# Side-chain swaps in a minibinder against IbaG/YrbA

A site built from both helices and strands, with charged, polar and greasy groups side by side, poses a mixed chemical problem. A binder has to cover the nonpolar surface while compensating any polar group that it strips of water. Here that site belonged to the bacterial acid stress-induced BolA-like protein IbaG/YrbA. All structures and binding outcomes below were computed, not measured.

Target sequence: MESATVKERIEATVPDSEAEVTGDGSHFEAVVVSPAFEGVSKVKRQQMVYKAVNEAITSGELHALTIQAHTPDEWERARKLRVTSG

Starting binder, 90 residues: MKEIVIDFDDVESMIVGDDKEKGLYMLILKSSDPDIPALYAWGPADNKPDDDTFEAEIAYEKSDNKIIKIKGESKLIFDDDEKKIRIIYD

A model of the two together, with the target as the first chain:
């Protein structure tokens, strides 16, 4: 499965979202940013993303996906933490 | 009957995947807080969760990187009303 396909499925499922998907062919990481996550718990946000790829995971098309779901404000903070750690 | 409760706000990331060699579907919930254990849940790959509840084997990782596996099948519930993840086991 391609990172671009994962990105497309997430953005089609989560309203007004932008997904950045990276991977090495067996494990993909999706960082999803959407204002639709405002007022939504972190777990519920991740469930919204998970449902976009659920069938691909159970069919084996997608081996593993790490999901991080943020509002735009939260994403700016998370990006700074990742850069500082890196 | 026993219960492990994790607040929704304590979860930073979710990892979803499968192990095709073992035919397993896997879900991993992690927090950036080292005092909050990582949660592992897995079940048969053709038995995907449809709602906020699924039955799975569950393990959790304590802050000292020890994995404690809950024996037998358990039920994982995403309780949106109380904003809790509940793991129900024997």
């Amino acid at each position: 499965m391609e990172s671009a396909t994962v990105k497309e499925r997430i953005e089609a499922t989560v309203p007004d979202s932008e997904a950045e998907v990276t991977g090495d062919g067996s494990h993909f990481e999706a960082v999803v940013v959407s204002p639709a996550f405002e007022g939504v718990s972190k777990v519920k946000r991740q469930q919204m993303v998970y449902k976009a790829v659920n069938e691909a995971i159970t069919s084996g098309e997608l081996h593993a996906l790490t999901i991080q779901a943020h509002t735009p404000d939260e994403w700016e903070r998370a990006r700074k933490l990742r850069v500082t750690s890196g | 009957m026993k219960e492990i409760v994790i607040d929704f706000d304590d979860v930073e990331s979710m990892i979803v995947g499968d192990d095709k060699e073992k035919g397993l579907y896997m879900l991993i919930l992690k927090s950036s807080d080292p005092d909050i254990p990582a949660l592992y849940a897995w079940g048969p790959a053709d038995n995907k969760p449809d709602d906020d509840t699924f039955e799975a084997e569950i393990a959790y990782e304590k802050s000292d990187n020890k994995i404690i596996k809950i024996k037998g099948e358990s039920k994982l519930i995403f309780d949106d009303d109380e904003k809790k993840i509940r793991i129900i086991y024997d």

Each step applied one or two swaps to the incumbent, the best design up to that point.

## Step 1: F8L/I15M

With F8L/I15M, the binder was predicted to bind the target less readily than the start. The swaps removed an aromatic ring from a binder loop and put a flexible methionine into strand 2. Neither design could be placed reliably on the target, so contacts offered no explanation. The start remained the incumbent.

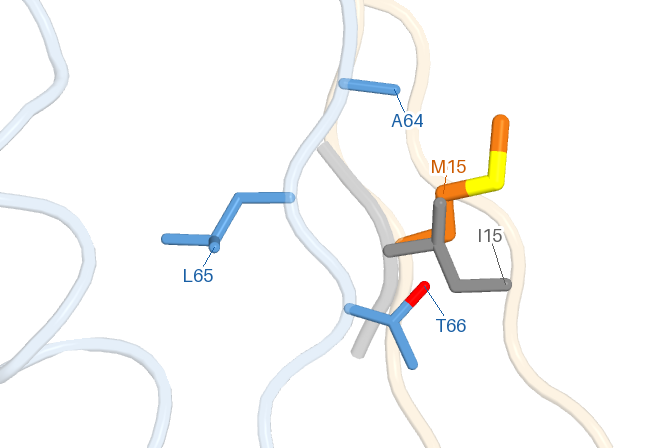
I15M near target Ala64, Leu65 and Thr66, with the old side chain in gray, the new one in orange and target residues in blue. Only one of the repeated predictions is pictured each time, with dashes for its possible hydrogen bonds; a bond that most other predictions lack is treated as absent in the text.

## Step 2: M14A/Y25F

The M14A/Y25F variant was expected to show weaker binding than the incumbent. Binder Met14 in strand 2 shrank to a methyl side chain, and Tyr25 in strand 3 lost its hydroxyl. The complex stayed uncertain, leaving the cause open, and both swaps were dropped.

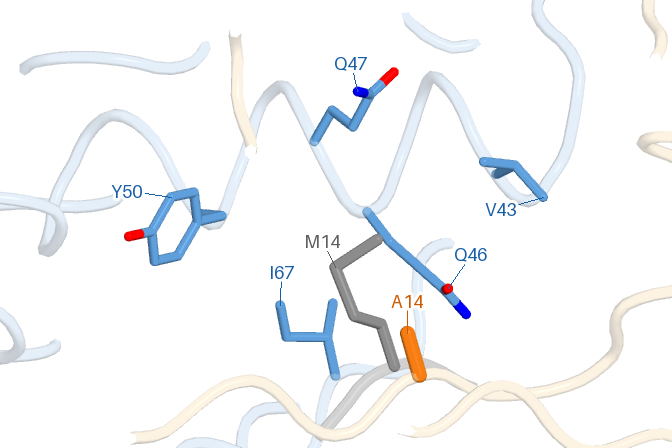
M14A with target Val43, Gln46, Gln47, Tyr50 and Ile67.

## Step 3: V16L

Versus the incumbent, V16L was computed to be the weaker binder. Leucine lacks the beta branching that suits valine to a strand, which may have mattered in binder strand 2, but there were no dependable contacts to check. Valine stayed.

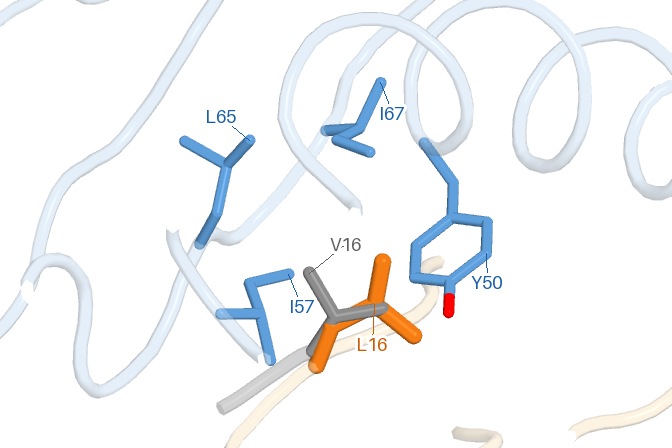
V16L beside target Tyr50, Ile57, Leu65 and Ile67.

## Step 4: I15T

The I15T variant was predicted to bind more tightly than the incumbent. The binder now settled into a well-defined position, with Thr15 in strand 2 resting against target Thr66 and hydrogen bonding to it. Threonine keeps isoleucine's beta branching while adding a hydroxyl, which plausibly suited this polar neighbour. I15T was carried forward.

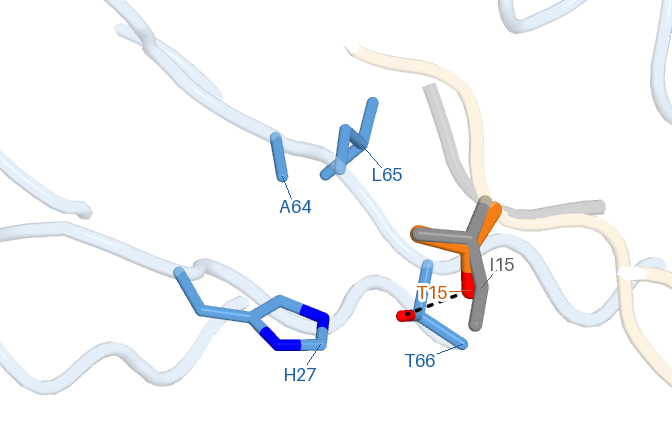
I15T with target His27, Ala64, Leu65 and Thr66.

## Step 5: V11T

Carrying V11T, the binder formed a far weaker modelled interaction than the incumbent did. Binder Val11, in a loop, had lain against target Val43; after the swap, the complex lost its definition. Threonine is nearly the same shape as valine, so the likely cost was a hydroxyl intruding on a hydrophobic contact. The swap was dropped.

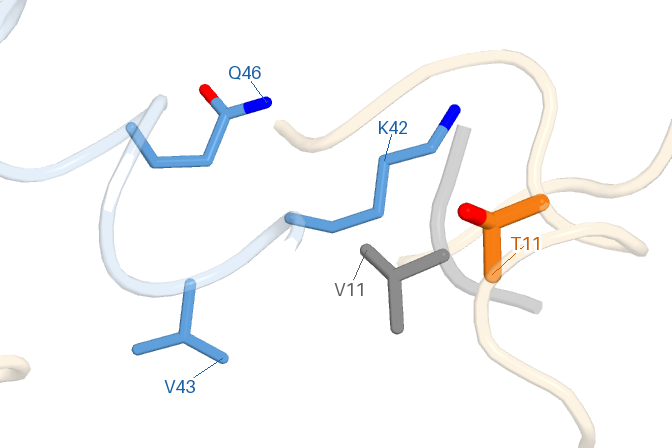
V11T near target Lys42, Val43 and Gln46.

## Step 6: F8N/D9L

By the model's reckoning, F8N/D9L was a weaker binder than the incumbent. In the binder loop, Phe8 had covered target Ser41, Val43 and Lys44, while Asp9 grazed Ser41 and Lys42. Neither replacement held a lasting contact. Binder Lys20 also let go of target Thr58, and binder Asp80 lost its salt bridge to target Lys44. Losing the ring may have loosened the loop, though the two effects could not be separated. Neither swap was kept.

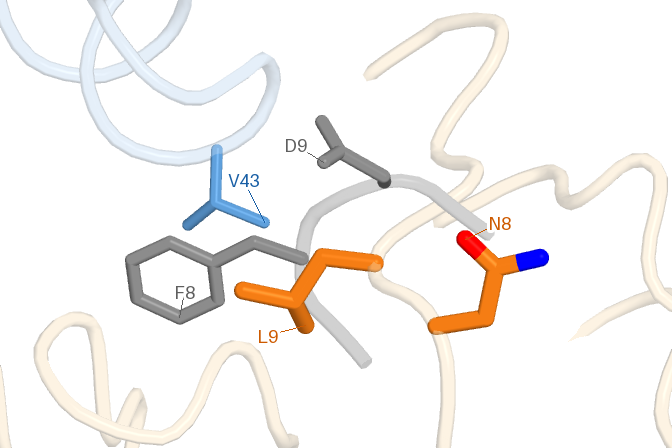
F8N/D9L near target Val43, with the old binder laid onto the new pose.

## Step 7: V11Y/M14E

With V11Y/M14E, the binder was predicted to bind far less readily. Binder Val11 had touched target Val43, and binder Met14 had leaned on target Gln46 while pairing its backbone with Ile67. No reliable placement survived. Crowding by tyrosine or partial burial of the glutamate charge could each have been responsible. The incumbent stood.

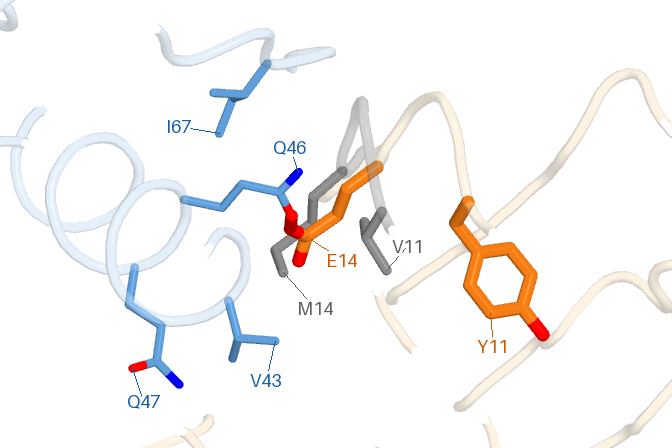
V11Y/M14E with target Val43, Gln46, Gln47 and Ile67.

## Step 8: D18F

The D18F variant was expected to bind about on par with the incumbent. Like the aspartate, binder Phe18 in strand 2 touched target Ile57 and shared a backbone hydrogen bond with His63. The ring also reached target Thr58, but binder Lys20 lost its contact and hydrogen bond there. Gain and loss may have cancelled, and aspartate was retained.

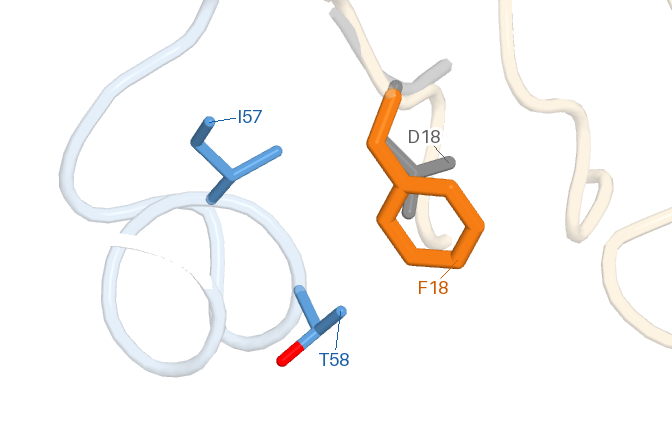
D18F beside target Ile57 and Thr58.

## Step 9: G17Q/P49T

Versus the incumbent, G17Q/P49T was computed to be much the weaker binder. Binder Gly17 in strand 2 had skimmed target Ile57, His63 and Ala64, while binder Pro49, in a loop, had no consistent partner. The variant could not be positioned with confidence. Glutamine may have lacked room, or the loop may have needed proline's rigidity. Both swaps were dropped.

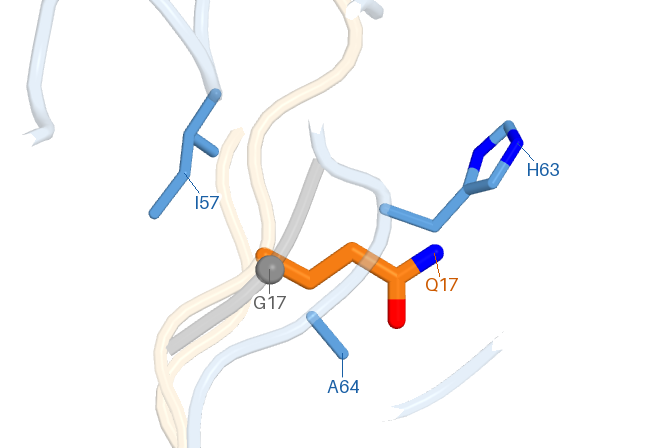
G17Q near target Ile57, His63 and Ala64.

## Step 10: F8L

The F8L variant was predicted to bind far less tightly than the incumbent. The contacts of binder Phe8 with target Ser41, Val43 and Lys44 gave way to an uncertain complex. Since leucine is also hydrophobic, this single swap suggested that the broad, flat ring mattered beyond its greasiness. Phenylalanine stayed.

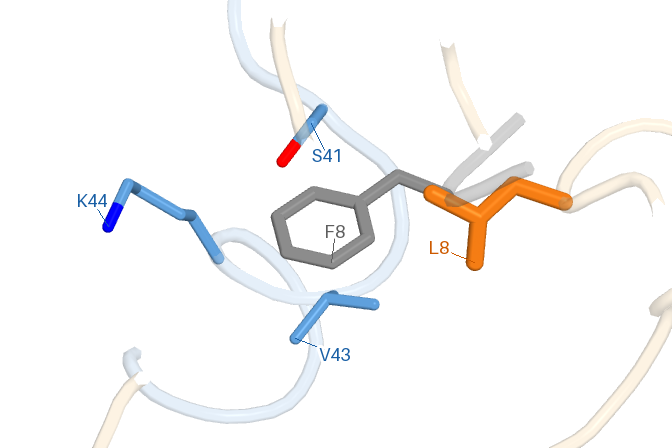
F8L with target Ser41, Val43 and Lys44.

## Step 11: Y25R

Carrying Y25R, the binder formed a far stronger modelled interaction than the incumbent did. Binder Tyr25 had only brushed target Tyr50, whereas Arg25 hydrogen bonded to both Tyr50 and Thr58. Arginine's reach and multiple donors probably let it span the gap from strand 3.

Elsewhere, binder Asp9 closed on target Ser41 and hydrogen bonded to the Lys42 backbone, and the backbone of binder Val11 bonded to target Gln46. Binder Lys20 no longer rested against target Thr58. Y25R joined I15T in the incumbent.

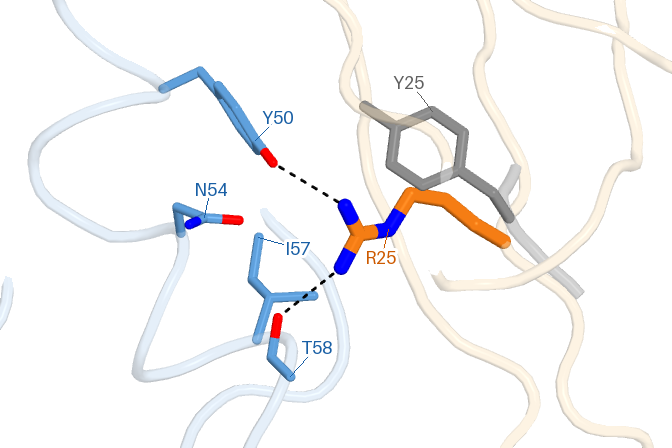
Y25R with target Tyr50, Asn54, Ile57 and Thr58.

## Step 12: F78R/D80A

By the model's reckoning, F78R/D80A was a stronger binder than the incumbent. In binder strand 7, Phe78 had touched target Val43, while Arg78 lay against Gln47 instead. Binder Ala80, in a loop, gave up aspartate's salt bridge and only grazed target Lys44.

The rest of the interface shifted too. Binder Met14 reached target Tyr50, and binder Arg25 reached Ile57. Binder Asp18 left target Ile57 and rearranged its hydrogen bonding to His63, while binder Glu12 lost a backbone hydrogen bond to target Gln46. Better overall seating may have outweighed the losses, but neither swap could be credited alone. Both were carried forward.

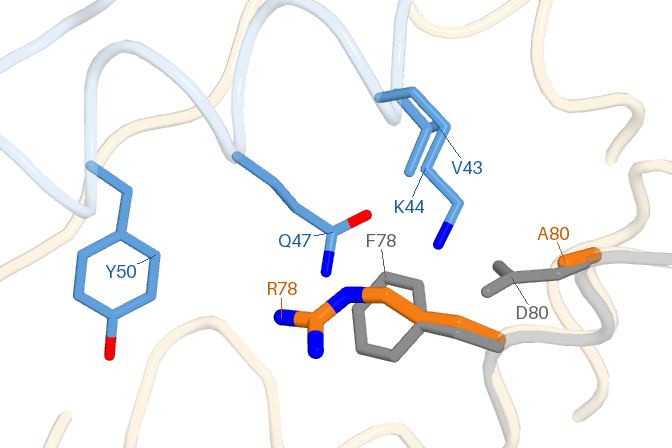
F78R/D80A with target Val43, Lys44, Gln47 and Tyr50.

## Step 13: P49M

With P49M, the binder was predicted to bind far less readily. By now binder Pro49 nestled against target Tyr50, Lys51 and Asn54, with a backbone hydrogen bond to Gln47. Methionine kept only that bond and the Tyr50 contact. Binder Asp50 lost its salt bridge to target Lys51, and binder Arg25 left target Ile57. Binder Asp18 regained that isoleucine but lost a hydrogen bond to target His63. Proline's compact, rigid ring probably held the loop in shape, and it was retained.

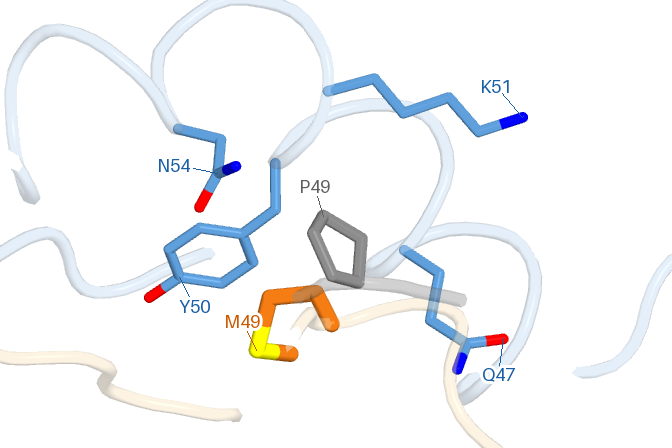
P49M near target Gln47, Tyr50, Lys51 and Asn54.

## Step 14: D9W/V16Y

The D9W/V16Y variant was expected to show much weaker binding than the incumbent. Binder Trp9 spread over target Gly39, Val40 and Ser41 but lacked aspartate's hydrogen bond to the Lys42 backbone. Binder Tyr16 kept target Tyr50 and the backbone pairing with Leu65, yet lost Ile57. Target Tyr50 also parted from binder Met14 and Arg25, and target Gln46 from the backbone of binder Val11. Either large ring might have pushed the surfaces out of alignment. Both swaps were dropped.

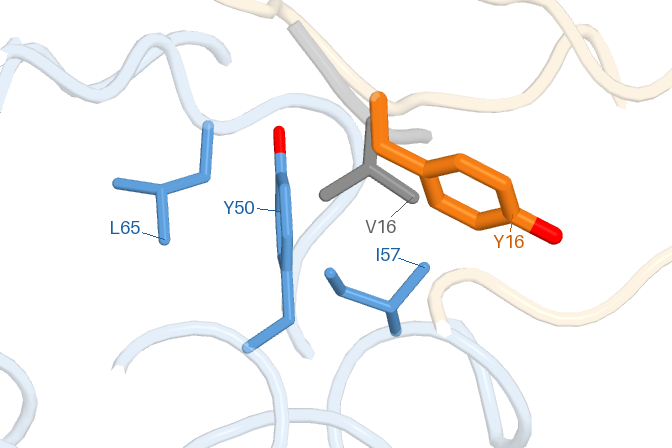
V16Y beside target Tyr50, Ile57 and Leu65.

## Step 15: T15W/D18L

Versus the incumbent, T15W/D18L was computed to be the weaker binder by far. Binder Thr15 and Asp18 had hydrogen bonded to target Thr66 and His63, respectively, and the variant had no dependable placement. The earlier tolerance of D18F cast suspicion on the bulky tryptophan, although aspartate's contacts had since changed. The incumbent stood.

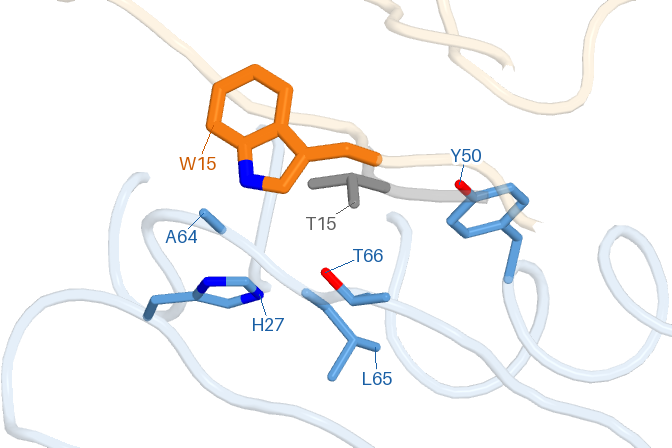
T15W with target His27, Tyr50, Ala64, Leu65 and Thr66.

## Step 16: D9I/D18E

The D9I/D18E variant was predicted to bind far less tightly than the incumbent, and its position on the target became uncertain. Isoleucine's side chain could not reproduce the hydrogen bond from binder Asp9 to the backbone of target Lys42. Glutamate kept the charge of binder Asp18 but may have overshot target His63. Either could have contributed, and neither was kept.

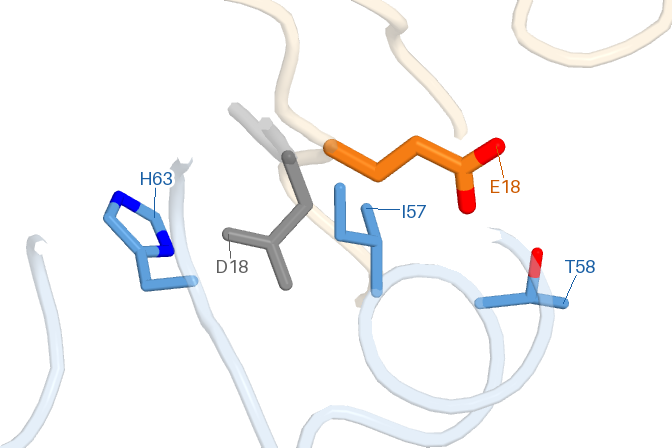
D18E near target Ile57, Thr58 and His63.

## Step 17: F8Y/R25Y

Carrying F8Y/R25Y, the binder formed a far weaker modelled interaction than the incumbent did. Binder Arg25 had hydrogen bonded to target Tyr50, Asn54 and Thr58 and lain along Ile57, while binder Phe8 covered target Ser41, Val43 and Lys44. No well-defined complex remained. Reversing Y25R probably explained much of the loss, leaving the effect of the new hydroxyl at binder position 8 unresolved. Both swaps were dropped.

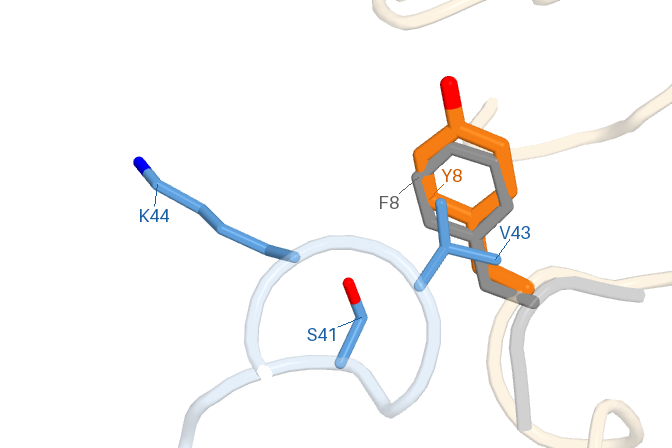
F8Y with target Ser41, Val43 and Lys44.

## Final design: I15T/Y25R/F78R/D80A

The best design was the incumbent from step 12, predicted to bind far more strongly than the start.

Final sequence: MKEIVIDFDDVESMTVGDDKEKGLRMLILKSSDPDIPALYAWGPADNKPDDDTFEAEIAYEKSDNKIIKIKGESKLIRDADEKKIRIIYD

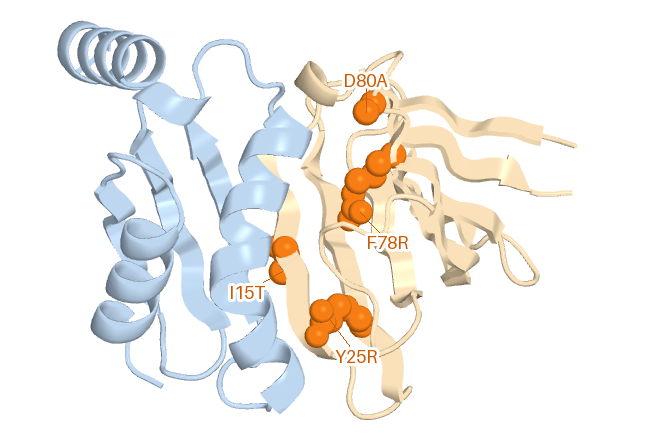
The whole final complex, with the target in pale blue, the binder in pale orange and side chains that differ from the start as orange spheres.

## What this target wants from a binder

The predictions favored a binder strand paired with the target's strand edge, with the backbones of binder Met14, Val16 and Asp18 meeting target Ile67, Leu65 and His63. Along it, they preferred a small hydroxyl side chain at binder position 15, facing target Thr66, and a compact valine at 16, against target Tyr50 and Ile57.

Around target Val43, they favored a phenyl ring at binder position 8 and a small nonpolar side chain at 11, with binder Asp9 bonding to the nearby target backbone. The more polar helical surface suited a long hydrogen-bond donor, arginine, at binder position 25 and a rigid proline at 49. Binder Glu12 and Asp50 supplied salt bridges to target Lys42 and Lys51, though neither was varied, and binder Arg78 and Ala80 were supported only as a pair.

The clearest things to avoid in the binder were leucine at 8 or 16, a hydroxyl at 11 and methionine at 49. Larger side chains at 15, 16 and 17 also fared poorly in paired swaps. Position 18 accepted phenylalanine in an earlier design, but with no predicted gain.